# A nanobody against FKBP2

The target was the peptidyl-prolyl cis-trans isomerase FKBP2.

Target sequence: MRLSWFRVLTVLSICLSAVATATGAEGKRKLQIGVKKRVDHCPIKSRKGDVLHMHYTGKLEDGTEFDSSLPQNQPFVFSLGTGQVIKGWDQGLLGMCEGEKRKLVIPSELGYGERGAPPKIPGGATLVFEVELLKIERRTEL

Starting nanobody, numbered sequentially along the chain: QVQLQESGGGLVQAGGSLRLSCAASGSIPISASMGWYRQAPGKQREFVAISLLYFKYYAGSVKGRFTISRDNAKNTVYLQMNSLEPEDTAVYYCNVYTSSGEYWGQGTQVTVSA

In silico complex, binder last:
């Protein structure tokens, strides 16, 4: 019997190489979440419906950068958990504190799939994002 | 269901400019790839430009002459084509890629005369 582990980890930084799993038989690769910078005082954590302001850098597994918000110093703004972004972001950015940094390793099923986003993101690509949550906007009646 | 409608093609003399537009019906995620491909007679379809989040990438043959832009409020992607050359003659296709599928417009003809 084979168990697939899909968990959100908000503790401890995880190096990419430390979570590599050799599953040649049936396994789909899993979303991997590493905390690169913890925040001690975290009065609220991101949840579905929040509007997040983020910086990010996206790379392929070989380290090739395909996108970043940093060169323009313009935060990327989106609604979490609502399908505005790839599934790996909607899942991997839950429970995040303002000021927290994460590394996400996103399998293609939660990214751009078998088609990719040519020419920069090939089909089947695993994506590696480094992200920083700058601000959570939440409706007061929630 | 995304439906794409290109416009702005036509006949122009070498050195001229055209601006292509592609309006999408329905909601397009901000993370969706929106871009342009082209196909000259007797050739394979080739990449022209893509807009992905903050990233904009161009084929080498058009870099510096073409500019892609995107208006998410209007669900529209644009291609400003300057310094057009006869080799730019092709049918230009809008392309949108989402997690649910890949969508193509019907194409708009661009003809650059010498």

All structures and binding changes described here were computed for each variant, and none was measured.

## The three binding loops

The first candidate changed the binder's Gly101 to Trp, and computed binding stayed about level. This CDR3 glycine had only grazed the target's Arg115, and the tryptophan found no stable partner. New contacts elsewhere, from binder Ile50 to target Ala117 and binder Ser99 to target Tyr112, brought no net benefit.

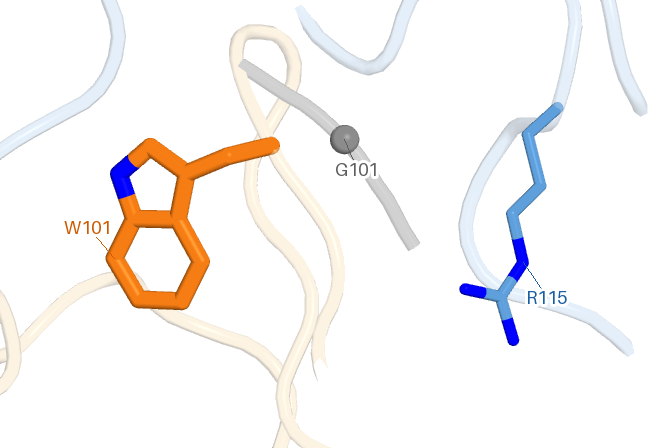
Gly101 to Trp near the target's Arg115, with the old side chain in gray, the new one in orange and target residues in blue. The close-ups each come from a single predicted structure, whose polar contacts are dashed; only those that persist from model to model count as bonds in the text.

Changing Pro29 to Asp and Ile30 to Thr in the binder's CDR1 lowered predicted affinity. The proline had rested against the target's Gln84, while the isoleucine lay on Phe76 and shared a backbone hydrogen bond with Gln84. The candidate had no reliable pose, so the loss could not be traced to either substitution.

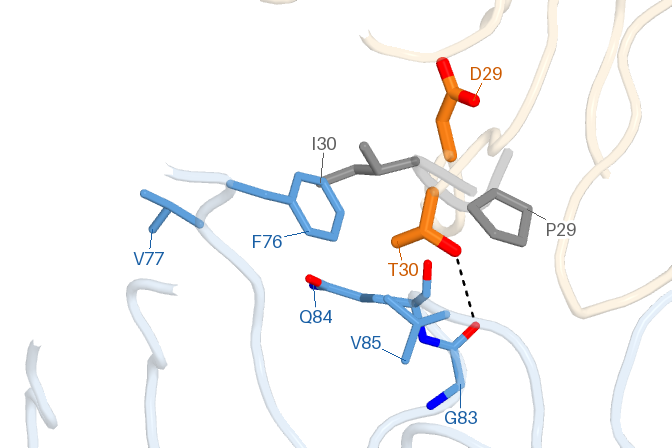
Pro29 to Asp and Ile30 to Thr, with the target's Phe76, Gln84 and Val85.

With the binder's Tyr54 changed to Leu and Glu102 to Gln, predicted affinity hardly moved. The tyrosine had packed against the target's Tyr56, Ser69 and Phe76 and hydrogen-bonded to the backbone of Gln74 and Pro75. The glutamate had formed a salt bridge with target Arg115. No dependable pose emerged, so this was weak evidence that either residue could be spared.

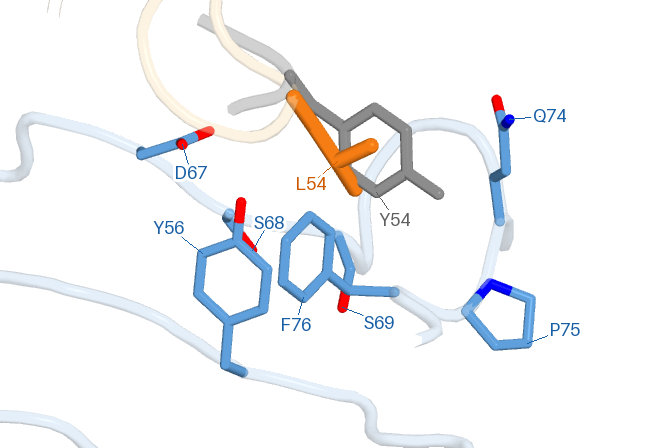
Tyr54 to Leu among the target's Tyr56, Ser69, Gln74 and Phe76.

Substituting the binder's Leu52 to Pro sent computed binding down. The leucine had touched the target's Tyr112, and the candidate could not be placed with confidence. Proline restricts the backbone and lacks an amide hydrogen, so it may have distorted CDR2. The starting sequence remained the working design.

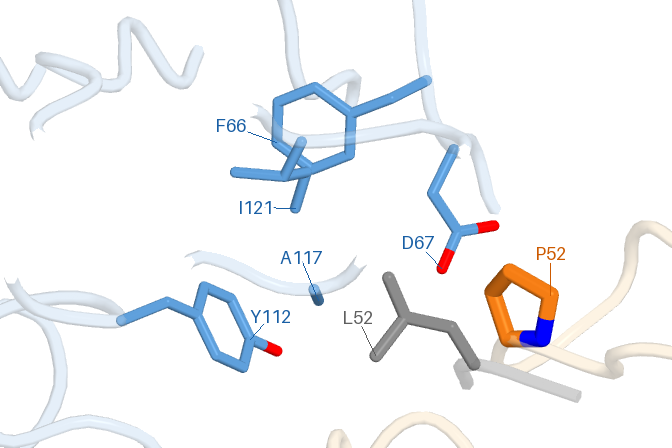
Leu52 to Pro near the target's Phe66, Asp67 and Tyr112.

## Around the target's Ile86 and Asp67

The next candidate changed the binder's Ser31 to Met and Ser99 to Gln, and predicted affinity rose sharply. Methionine gave up the serine's hydrogen bond to the backbone of target Ile86 but kept the main-chain bonds to Gln84 and Tyr112. It also extended the packing from Val85 to Ile86 and Trp89, a hydrophobic pocket well suited to a long, flexible, nonpolar side chain.

Binder Ser99 had lacked a steady partner, whereas glutamine reached the target's Ile86 and Gly111 and hydrogen-bonded to the Gly111 backbone. Either substitution could have supplied much of the gain, and both entered the working design.

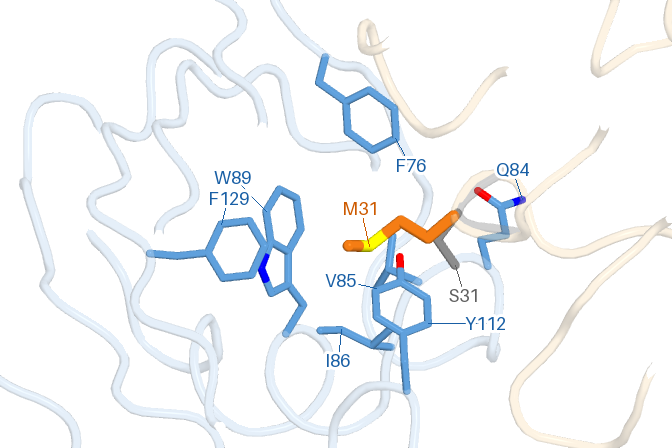
Ser31 to Met with the target's Val85, Ile86, Trp89 and Tyr112.

Computed binding went up when the binder's Phe55 was changed to Thr and Tyr97 to Lys. Threonine lost the ring's contact with target Lys120 but kept the backbone bond to Asp67 and added a side-chain bond to it, a natural pairing of hydroxyl and carboxylate. At binder position 97, the tyrosine had bonded to the target's Arg115 backbone and lain along Arg115, Gly116 and Pro118, while the lysine rested on Ala117 and Pro118.

CDR2 also shifted. Binder Leu52 moved from target Tyr112 to Phe66 and Asp67, and binder Leu53 gained a backbone bond to Asp67. Closer pairing with this target strand was a plausible source of the gain, though the substitutions were not separated. Both were carried forward.

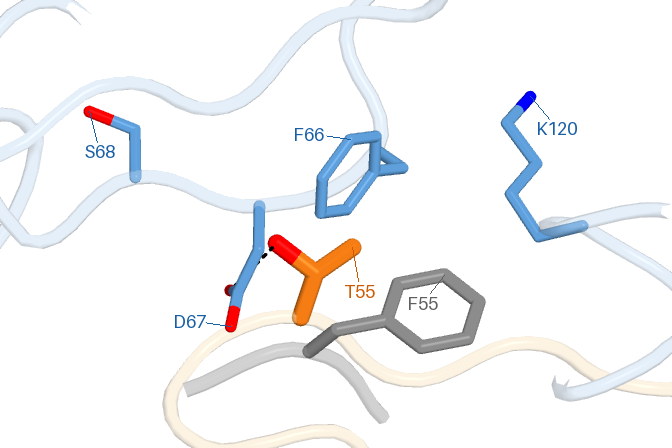
Phe55 to Thr beside the target's Phe66, Asp67 and Lys120.

Changing the binder's Met31 to Glu and Tyr57 to Phe made predicted affinity fall steeply, and no trustworthy pose was found. Glutamate would have put a charge against the target's Val85, Ile86 and Trp89, which is usually costly. Phenylalanine lacked the hydroxyl with which Tyr57 had bonded to the backbone of target Phe66. The buried charge seemed the likelier culprit, but both may have contributed.

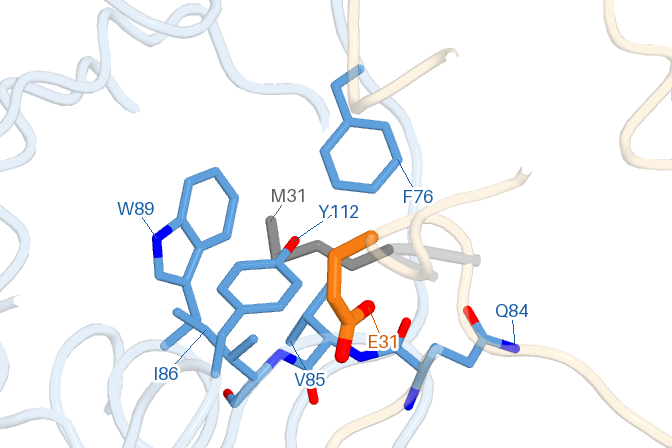
Met31 to Glu, laid onto the earlier design's pose, with the target's Val85, Ile86 and Trp89.

Shortening the binder's Gln99 to Asn brought computed binding down. In the working design, glutamine packed against the target's Lys87 and Gly111 and hydrogen-bonded to the backbone of both. Asparagine only brushed those residues and Tyr112. It carries the same amide on a chain one carbon shorter, which suggested that reach mattered here.

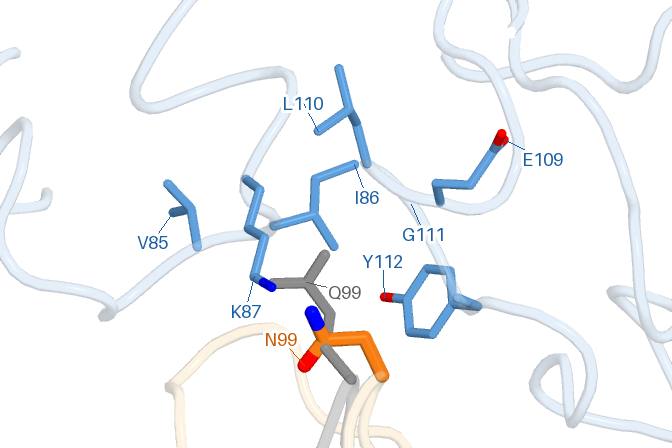
Gln99 to Asn near the target's Lys87, Gly111 and Tyr112.

## Around the target's Phe76

A candidate with the binder's Pro29 changed to Ser and Ile30 to Asn had lower predicted affinity. Serine replaced the proline's packing on target Gln84 with a hydrogen bond to its backbone. Asparagine kept the Phe76 contact and the main-chain bond to Gln84, but no longer packed on Gln84. Binder Met31 lost its own backbone bond to Gln84, and binder Gln99 its bond to target Gly111. Without the rigid proline, CDR1 may have sat less securely.

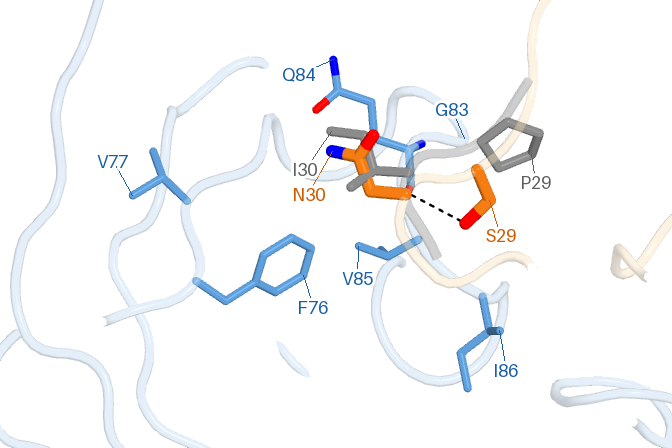
Pro29 to Ser and Ile30 to Asn, with the target's Phe76, Gly83 and Gln84.

On its own, the binder substitution Tyr54 to Phe made computed binding go down. The ring kept most of its packing, including that on the target's Tyr56 and Phe76, but the hydrogen bonds to the backbone of Gln74, Pro75 and Phe76 disappeared. The hydroxyl therefore appeared valuable in this working design. The earlier leucine had shown no such cost, but it came with a second substitution, a different background and an uncertain pose.

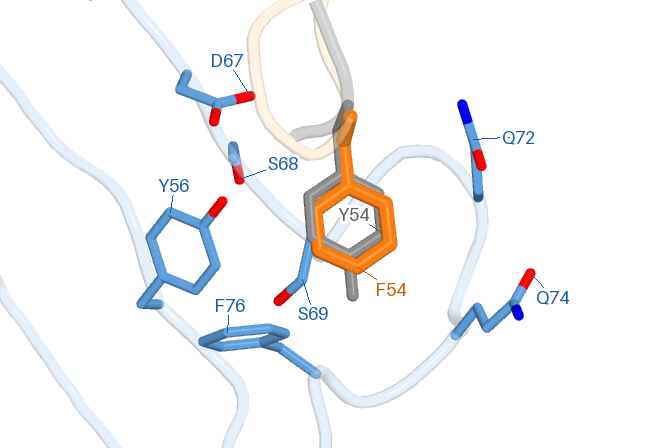
Tyr54 to Phe among the target's Tyr56, Ser69, Gln74 and Phe76.

Predicted affinity fell with the binder's Leu53 changed to Phe and Tyr57 to Leu. The larger residue at 53 reached target Phe129 but lost the backbone bond to Asp67. Leucine at 57 traded the tyrosine's bond to target Phe66 and packing on Lys120 for a contact with Pro119. Binder Leu52 also left the target's Phe66 and Asp67. Deeper hydrophobic contact apparently did not repay the loosened hold on that strand, whichever substitution caused it.

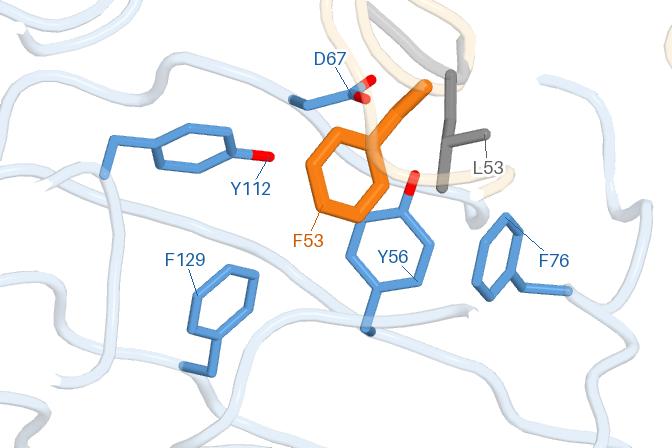
Leu53 to Phe with the target's Tyr56, Asp67, Phe76 and Phe129.

When the binder's Leu53 was changed to Val, computed binding went up. Valine gave up contact with target Tyr56 while keeping the packing on Phe76 and the backbone bond to Asp67, and binder Met31 now touched Phe76 too. A compact, beta-branched residue may have fitted the space better and favored an extended backbone. Val53 joined the working design.

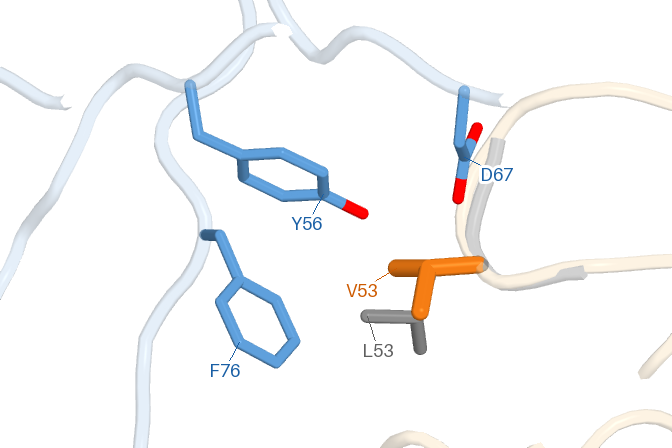
Leu53 to Val beside the target's Tyr56, Asp67 and Phe76.

## The Arg115 loop and the flanks of the pocket

Changing the binder's Ser33 to Lys and Glu102 to Phe lowered predicted affinity. Serine had barely reached target Ala117, whereas lysine packed against it and bonded to the Pro118 backbone. Phenylalanine lay on target Pro118, giving up the glutamate's contact with Arg115. Binder Lys97 meanwhile lost Pro118 and touched the target's Tyr112. The two larger side chains may have crowded it, though the contacts did not settle the cause.

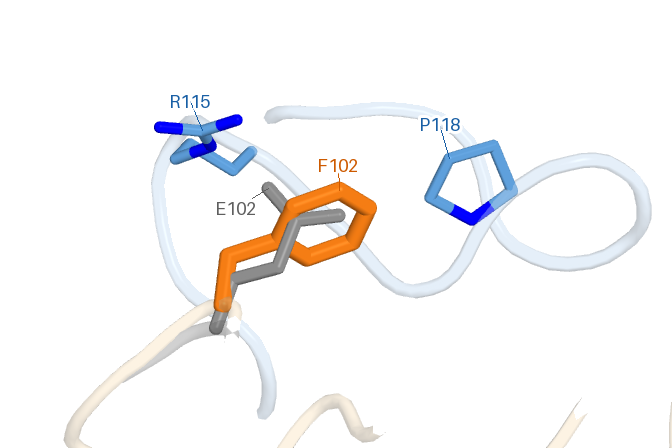
Glu102 to Phe near the target's Arg115 and Pro118.

Computed binding was essentially unchanged by the binder substitutions Ile30 to Val and Glu102 to Gly. Valine lost target Phe78 but retained Phe76 and Gln84, including the backbone bond. Glycine scarcely touched target Arg115, on which the glutamate had by then been packing without a salt bridge. Neither lost contact seemed important, and the working design stood.

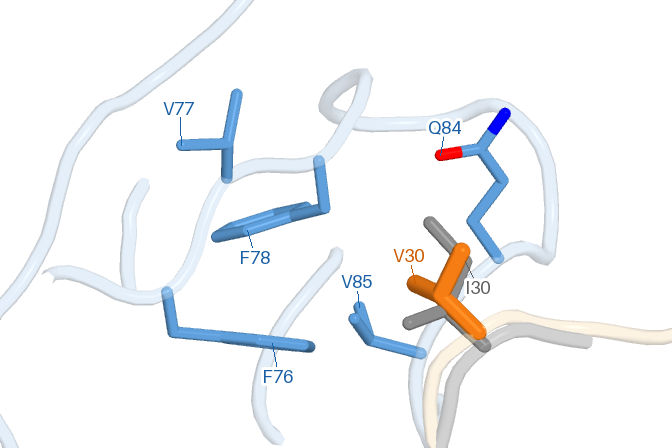
Ile30 to Val with the target's Phe76, Phe78 and Gln84.

Pairing Lys97 to Arg with Glu102 to Gly in the binder likewise left predicted affinity about the same. Arginine kept the contact with target Ala117, lost Pro118 and brought its positive charge close to Arg115, while glycine had no steady partner. Any repulsion was apparently small or offset. Neither substitution was retained.

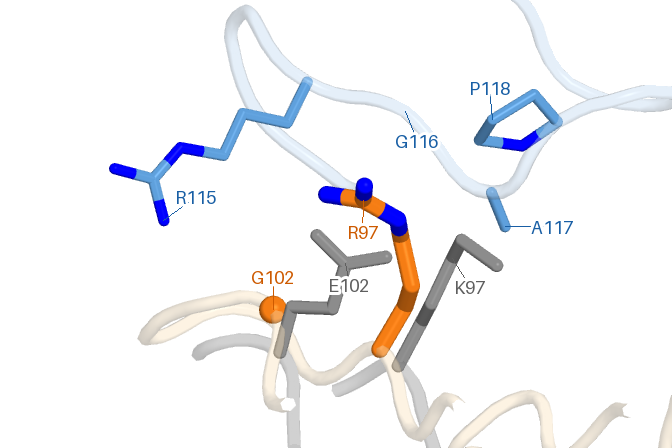
Lys97 to Arg and Glu102 to Gly along the target's Arg115, Ala117 and Pro118.

Predicted affinity rose when the binder's Ser33 was changed to Ala and Leu52 to Phe. Alanine, like serine, only skimmed target Ala117. Phenylalanine kept the leucine's contacts with the target's Phe66 and Asp67 and added Ala117, Lys120 and Ile121, spanning the gap between strand and loop. That broader packing was the likelier source of the gain, although it was not tested alone. Both substitutions passed into the working design.

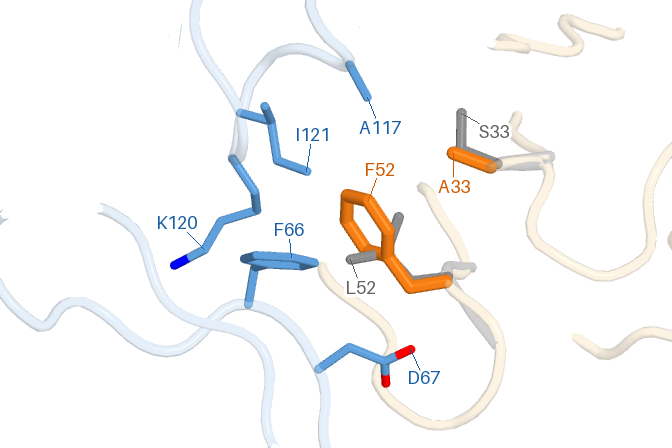
Leu52 to Phe and Ser33 to Ala, with the target's Phe66, Asp67, Ala117, Lys120 and Ile121.

The binder substitution Ile30 to Asn, made alone, left computed binding level and was not kept. Asparagine lost target Phe78 but preserved the Phe76 and Gln84 contacts, adding hydrogen bonds to Gln84 and the Val77 backbone. Polar bonds seemed able to replace some packing here. This pointed to the removal of binder Pro29 in the two earlier losses involving positions 29 and 30, although the backgrounds differed.

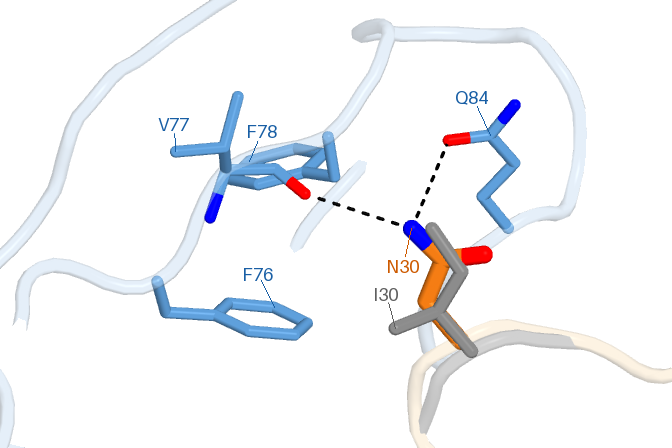
Ile30 to Asn beside the target's Phe76, Val77, Phe78 and Gln84.

## The whole interface

The best design carried Ser31 to Met, Ser33 to Ala, Leu52 to Phe, Leu53 to Val, Phe55 to Thr, Tyr97 to Lys and Ser99 to Gln. Its predicted affinity was far above that of the starting nanobody, and its interface was modelled with confidence.

Final sequence: QVQLQESGGGLVQAGGSLRLSCAASGSIPIMAAMGWYRQAPGKQREFVAISFVYTKYYAGSVKGRFTISRDNAKNTVYLQMNSLEPEDTAVYYCNVKTQSGEYWGQGTQVTVSA

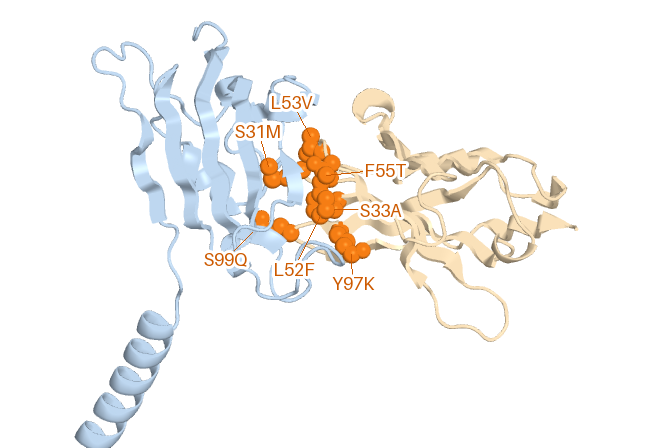
The final complex, with the target in pale blue, the binder in pale orange and side chains that differ from the start as orange spheres.

The predictions favored a long nonpolar side chain at binder position 31, against the target's Val85, Ile86 and Trp89, with CDR1 backbone bonds to Gln84. In CDR2 they favored an aromatic ring at 52, a compact hydrophobe at 53 and a small hydroxyl residue at 55, all arranged along target Asp67. Tyrosines at binder positions 54 and 57 and a full-length glutamine at 99 supplied hydrogen bonds to the target's backbone.

Binder positions 30, 97, 101 and 102 tolerated some variation. The predictions argued against proline at 52, phenylalanine at 54 and asparagine at 99. Less certainly, because the substitutions came in pairs, they disfavored a charge at 31, bulk at 33 or 53, and the loss of Pro29 or Tyr57.